Engineer: This site on dihydrolipoyl dehydrogenase mixes exposed hydrophobic side chains with several lysines, so a binder has to cover a greasy surface while accommodating positive charge.

The target sequence is: MDNFKAVYKILTQLEKDMDLPHPQIEKIDHTALGVSENRWMCYMEMMEDCGYIKGASIMTDITGEKTCDCTNIQITLKGLEYLQENSIMRKLFYAARDIKSVTPGI

The starting binder, a 92-residue minibinder, is: HLKKKMSKKEQDAIARRLERQGDALAKKNAKFTKIESILNRIAAVVRGNLDPDALEDLIEDLAMAMGKHKDHEGDFQEVVDFLEDFVAALNQ

The two are predicted to dock like this:
Amino acid sequence: MDNFKAVYKILTQLEKDMDLPHPQIEKIDHTALGVSENRWMCYMEMMEDCGYIKGASIMTDITGEKTCDCTNIQITLKGLEYLQENSIMRKLFYAARDIKSVTPGI
Amino acid sequence: HLKKKMSKKEQDAIARRLERQGDALAKKNAKFTKIESILNRIAAVVRGNLDPDALEDLIEDLAMAMGKHKDHEGDFQEVVDFLEDFVAALNQ
């Protein structure tokens, strides 16, 4: 998985889900992205550190294991600005999300 | 369900348009040959079983390839608009 492909998938889903009380994390979790749980945690940390998302609540326990309480993740204005910098990528990633958004049985 | 909404004739027409648009882009600028290749692969999926996983992956790959040419967004507008309309029609 291309790292920025994964970042775009996450951010476009979070933007699309802004109308919901909570984002649909199951659509962008490590299983949905096809990446390791640790790699997914890295994406979330990097995006929060850059100010693209907030509320990731990533915790590292004393064994070094990372966990995320991700139910309240929100895209920020900086994240929205990042998406707007390449409108073609945003449009195509929205279209890609629409293909699989609610299509059970395929 | 995706298959049930389109005839083979419609699938062929969509695929041919994607191939023509990719060919036009590659002829306009040799830097777009990867974009043409991805459009041809999308056309093949459209002619086939319209596999939604394959379509999603290829459209995302197209987005990444086009994103490397930010100063050429105007060149991509027609095919991007067509793909948006195509996906919207699939979800009706």

How do they meet?

Analyst: All structures and outcomes here are model predictions, not experimental findings. The binder's third and fourth helices cover target Ile88, Met89, Leu92, Phe93, Ala96 and Ile99, while its acidic residues pair with target Lys5, Lys9, Arg97 and Lys100.

Engineer: What happens with the binder replacements Glu60Gln, Val80Asp and Val87Tyr?

Analyst: Predicted binding is greatly reduced, with no reliable placement on the target. Glu60 starts out paired with target Lys5, Lys9 and Arg97, Val80 rests against Ile88, Lys91 and Leu92, and Val87 against Ala95 and Ile99. Lost charge pairing, a buried carboxylate or added bulk could each be responsible.

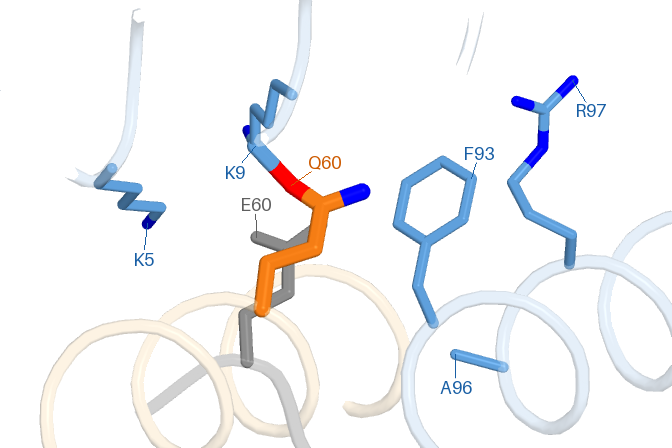
Glu60Gln near target Lys5, Lys9 and Arg97, with the old side chain gray, the new one orange and target residues blue. Throughout, dashed lines are the polar contacts of just the one model drawn; a bond that most other predictions lack is treated as absent in the text.

Engineer: And His1Ile, Met64Arg and Lys70Tyr?

Analyst: A large predicted loss, and the docking becomes uncertain. In the starting binder, His1 has no stable contact, Lys70 touches target Asn86, and Met64 lies against Phe4, Lys5, Met89 and Phe93. Arginine plausibly suits that greasy, positive patch poorly, though this design cannot single it out.

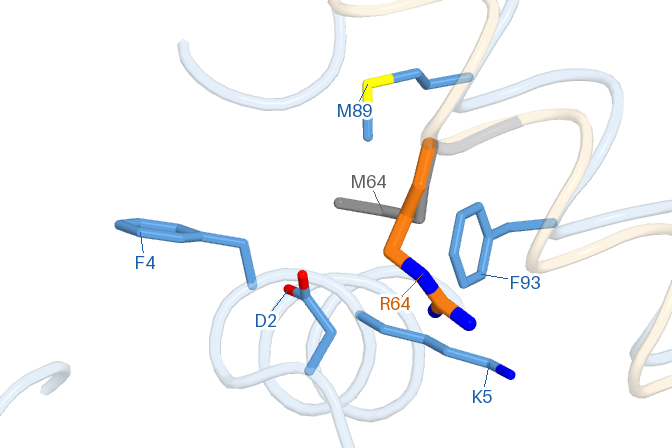
Met64Arg, overlaid on the earlier pose, near target Phe4, Lys5, Met89 and Phe93.

Engineer: What about Glu60Trp alone?

Analyst: It is expected to be a much weaker binder, with no dependable pose. Besides forming salt bridges, Glu60 fits against target Phe93 and Ala96. A rigid indole gives up the charge and may be too bulky there.

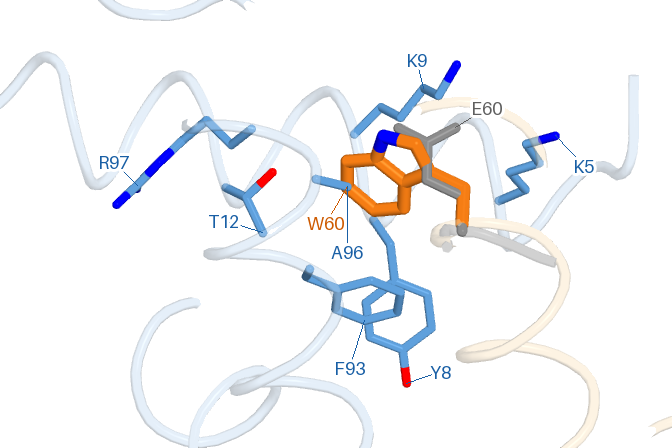
Glu60Trp near target Lys5, Lys9, Phe93 and Ala96.

Engineer: How does His1Ser fare?

Analyst: Predicted binding is improved, making this the running best. Ser1 grazes target Thr103, where histidine has no lasting contact. Binder Leu2 gains contact with target Val102, while binder Ala63 loses its packing against Met89. The small terminal residue may let the chain settle differently, but these shifts explain little.

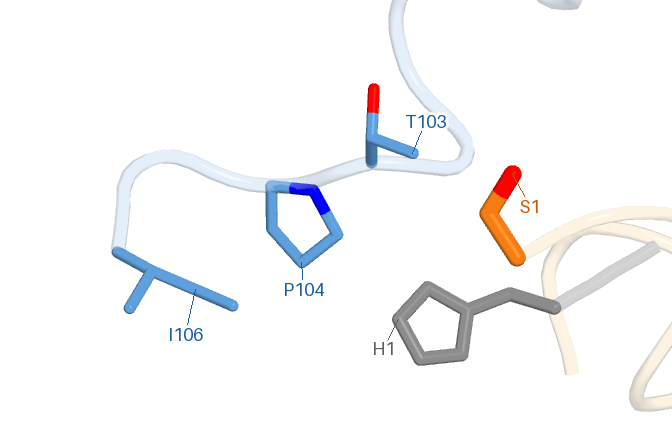
His1Ser near target Thr103, Pro104 and Ile106.

Engineer: On that background, what do Glu56Arg, Gly67Tyr and Glu84Gln do?

Analyst: The design is inferior by the score and is set aside. Binder position 56 trades salt bridges with target Lys9 and Lys100 for a hydrogen bond to the Ile99 backbone. Tyr67 presses against target Asn86 and Met89, which glycine only brushes, and Gln84 keeps the Lys91 contact. Binder Asp53 also loses its pairing with target Lys100. The lost charge pairs may outweigh the added packing.

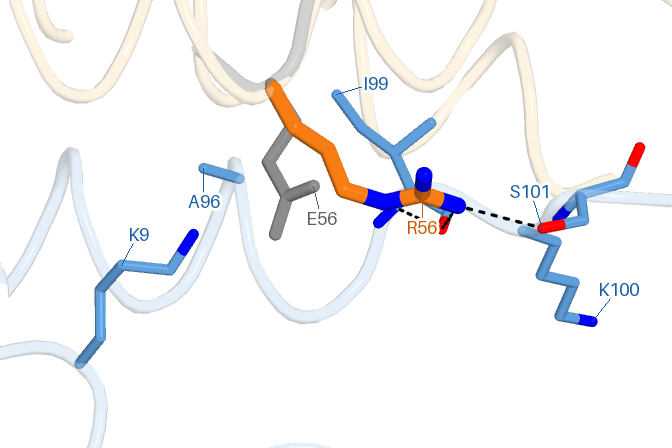
Glu56Arg near target Lys9, Ala96, Ile99 and Lys100.

Engineer: What about Pro52Ala, Ala63Gly and Glu84Ile?

Analyst: This is predicted to bind more tightly and becomes the running best. Binder position 52 still skims target Ile99, Gly63 touches Leu92 and Phe93 more lightly than alanine, and Ile84 rests on Lys91, whose hydrocarbon stem can suit isoleucine. Binder Gly67 gains a backbone hydrogen bond to target Asn86, although the contacts of binder Val80 with Lys91 and Leu83 with Leu92 disappear. The helix may sit closer, but no replacement earns individual credit.

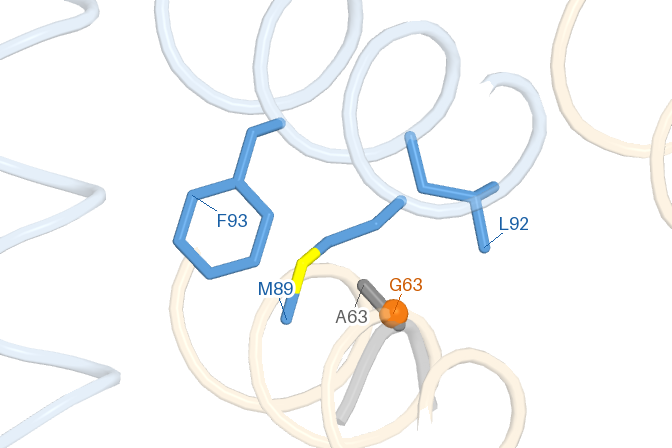
Ala63Gly near target Met89, Leu92 and Phe93.

Engineer: How about Leu55Tyr, Glu60Lys and Val87Pro?

Analyst: Predicted binding falls sharply, leaving no trustworthy pose. In the running best, Leu55 and Val87 both touch target Ile99, and Glu60 pairs with Lys9. The new lysine would face positive charge, and proline could disrupt the binder's fourth helix.

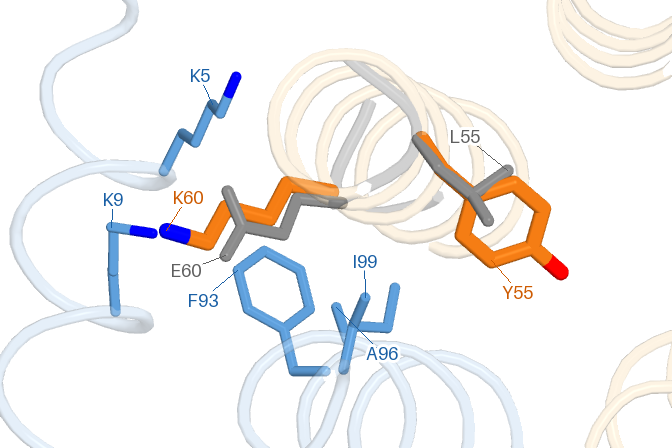
Glu60Lys and Leu55Tyr, overlaid on the earlier pose, near target Lys5, Lys9 and Ile99.

Engineer: And Leu55Phe, Glu60Asn and Ile84Met?

Analyst: The predicted loss is large, and the complex is poorly defined. The replacements disturb contacts with target Ile99, Lys9 and Lys91, respectively. Asparagine may be too short and polar to reproduce Glu60's packing against target Phe93, but the other changes could also contribute.

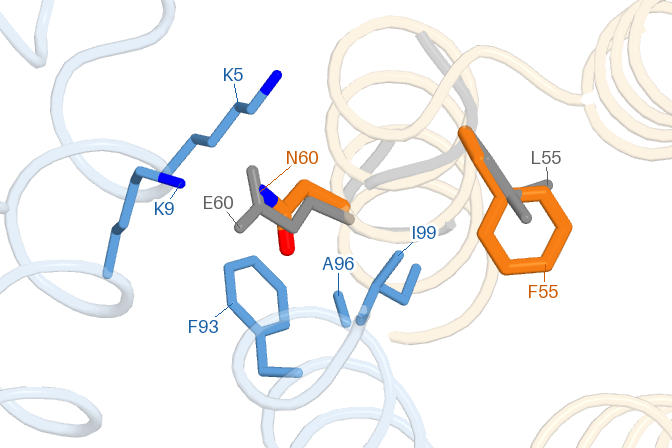
Glu60Asn and Leu55Phe, overlaid on the earlier pose, near target Lys9, Phe93 and Ile99.

Engineer: What comes of Ala52Val, Leu55Glu and Met64Gln?

Analyst: The design is far inferior by the score and cannot be placed reliably. Ala52 only skims target Ile99, whereas Leu55 rests on it and Met64 covers the patch around target Phe4 and Phe93. Making those two binder residues polar probably sacrifices hydrophobic contact.

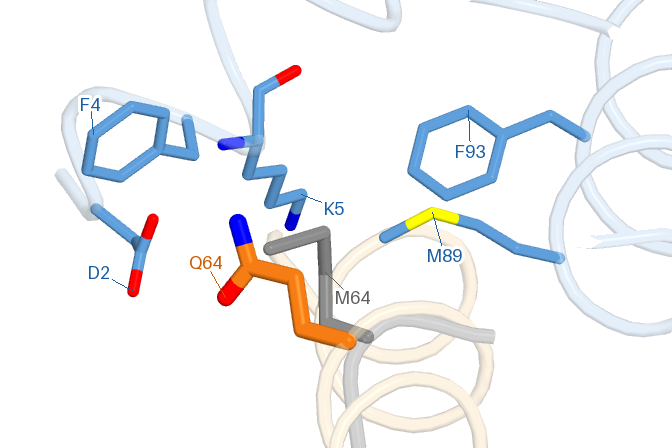
Met64Gln, overlaid on the earlier pose, near target Phe4, Met89 and Phe93.

Engineer: What does Glu60Met do alone?

Analyst: Predicted binding is essentially unchanged, so the running best keeps glutamate. Methionine gives up the salt bridge to target Lys9 and the contact with Lys5, yet still lies against Lys9, Phe93 and Ala96. Negative charge therefore seems dispensable if a flexible, hydrophobic chain fills the space.

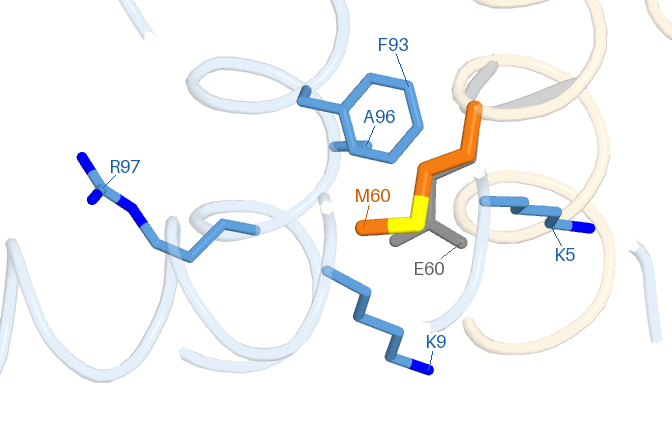
Glu60Met near target Lys9, Phe93 and Ala96.

Engineer: And Glu60Lys alone?

Analyst: It is predicted to bind far more weakly, with no settled pose. Lysine is flexible too, but it puts a positive charge where glutamate meets target Lys5 and Lys9, so repulsion is the likely difference from methionine.

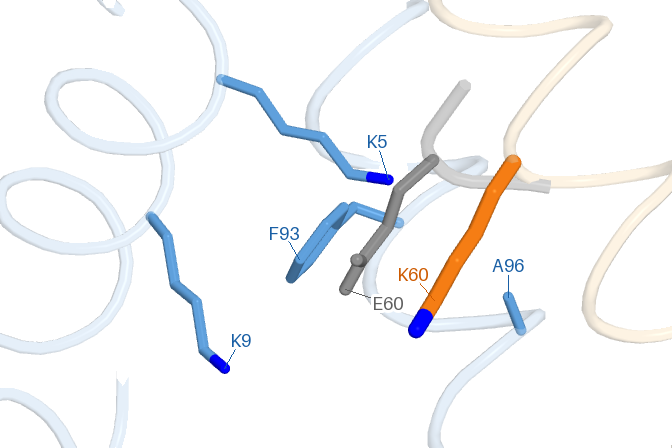
Glu60Lys near target Lys5, Lys9, Phe93 and Ala96.

Engineer: What about Leu55Phe, Glu60Arg and Asp61Arg?

Analyst: Predicted binding is heavily reduced, and the binder's position is uncertain. Glu60 and Asp61 pair with target Lys9 and Lys5 in the running best, so two attractions probably become repulsions. The effect of phenylalanine beside target Ile99 cannot be separated out.

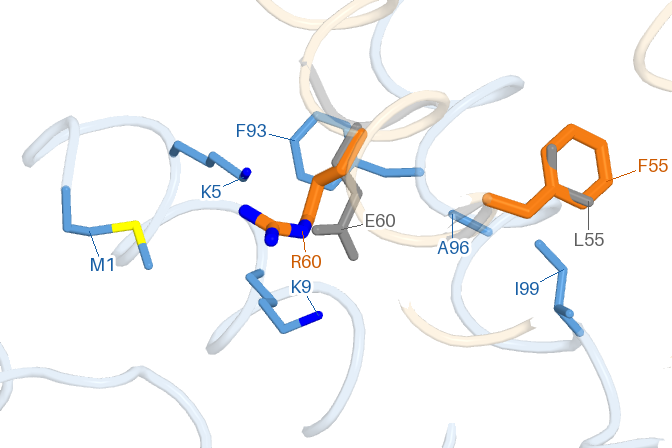
Glu60Arg and Leu55Phe, overlaid on the earlier pose, near target Lys5, Lys9 and Ile99.

Engineer: How do Thr33Ser, Asp51Ser and Glu56Arg fare?

Analyst: They give a predicted gain and are carried into the running best. Binder positions 33 and 51 make no stable target contact before or after. Arg56 gives up the salt bridge to target Lys9, stays against Ala96, and hydrogen bonds to the backbone of Ala96 and Ile99. Arginine is well suited to reaching backbone carbonyls. However, it also appears in an earlier, inferior design, so its value may depend on the accompanying changes.

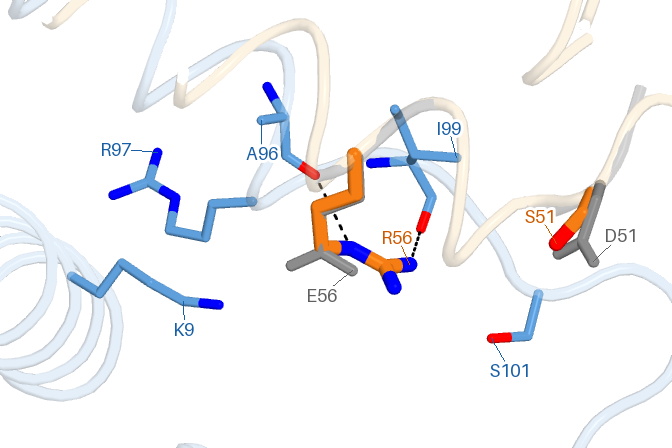
Glu56Arg and Asp51Ser near target Lys9, Ala96 and Ile99.

Engineer: What about Leu58Ala, Ala88Asp and Gln92Asn?

Analyst: The score is about level, and the running best stands. None of these binder positions holds a contact with the target, with either side chain.

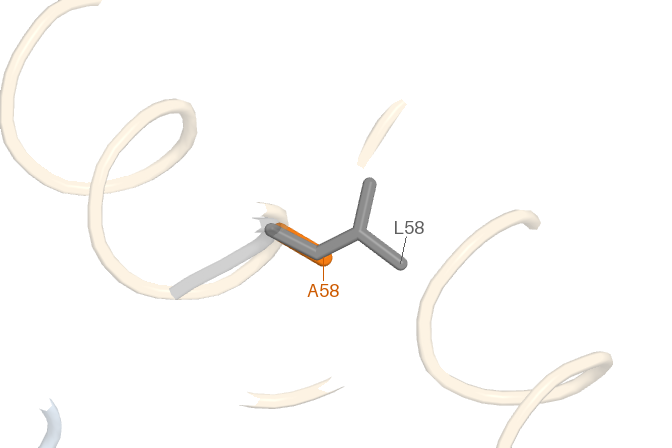
Leu58Ala, with no target residue near enough to draw.

Engineer: And Gln92Asn by itself?

Analyst: Predicted binding hardly moves, so it is not kept. This terminal binder residue has no lasting target contact as either amide, which probably makes its length unimportant.

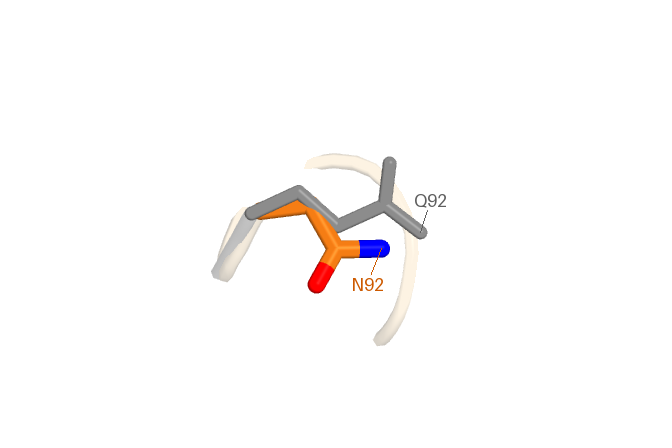
Gln92Asn, with no target residue close enough to show.

Engineer: What happens with Ile59Val, Gly63Leu and Met64Ile?

Analyst: Expect a much weaker binder, with no credible docking. In the running best, Ile59 covers target Leu92 and Ala96, Gly63 skims Met89, Leu92 and Phe93, and Met64 reaches Phe4. Leucine may crowd position 63, while valine and branched isoleucine may lack the reach of the residues they replace. Hydrophobic character alone seems insufficient.

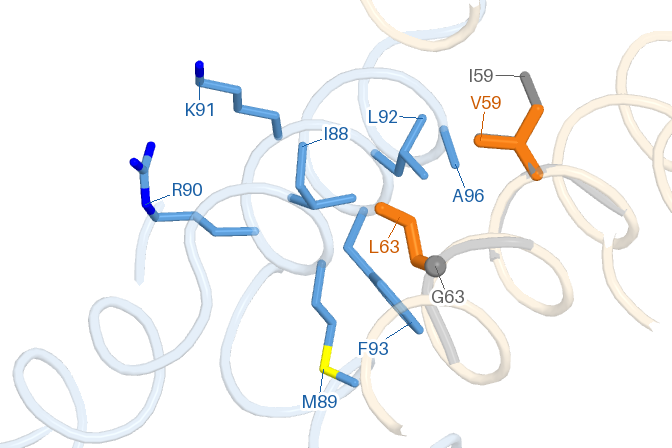
Ile59Val and Gly63Leu, overlaid on the earlier pose, near target Met89, Leu92, Phe93 and Ala96.

Engineer: And Ala13Lys, Leu58Ala and Ala88Asp?

Analyst: There is no clear predicted gain or loss, and none is carried forward. All three binder positions lack stable target contacts before and after, which probably explains why the added charges are tolerated.

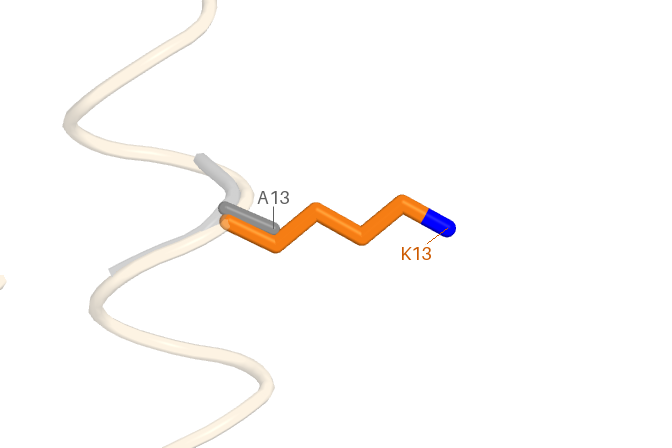
Ala13Lys, with no target residue within drawing range.

Engineer: Which design is best overall?

Analyst: The one carrying His1Ser, Thr33Ser, Asp51Ser, Pro52Ala, Glu56Arg, Ala63Gly and Glu84Ile. It has a confidently modelled interface and is predicted to bind far more tightly than the start.

Its sequence is: SLKKKMSKKEQDAIARRLERQGDALAKKNAKFSKIESILNRIAAVVRGNLSADALRDLIEDLGMAMGKHKDHEGDFQEVVDFLIDFVAALNQ

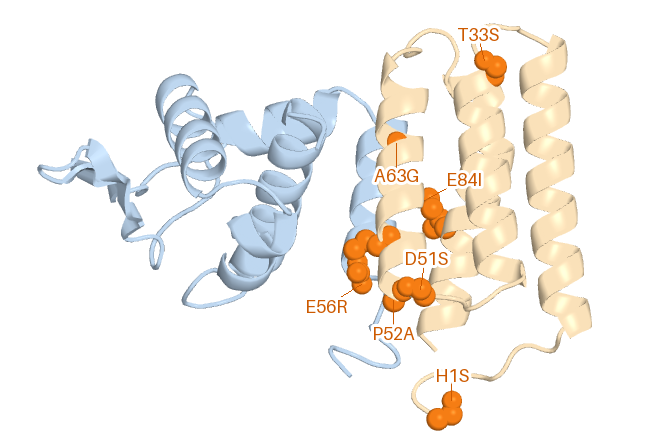
The whole final complex, with the target pale blue, the binder pale orange and side chains that differ from the start as orange spheres.

Engineer: So what does this target want from a binder?

Analyst: The predictions favor a closely fitted hydrophobic face. Binder Leu55 and Val87 cover target Ile99, Ile59 and Leu62 meet Leu92, Met66 and Val80 meet Ile88, Ile84 rests on Lys91, and Met64 spans Phe4, Met89 and Phe93. Position 63 is small in every favored design.

Around that face, binder Asp57, Glu60 and Asp61 pair with target Lys5, and Glu60 also with Lys9. Binder Arg56 and Asn91 hydrogen bond to the target backbone, and the backbone of Gly67 bonds to target Asn86.

The firmest lesson is at binder position 60, where the predictions favor glutamate, tolerate methionine and strongly disfavor lysine and tryptophan. On the weaker evidence of combined replacements, they also argue against positive charge at 61, polar residues at 55, 64 and 80, bulk at 63, and proline or tyrosine at 87.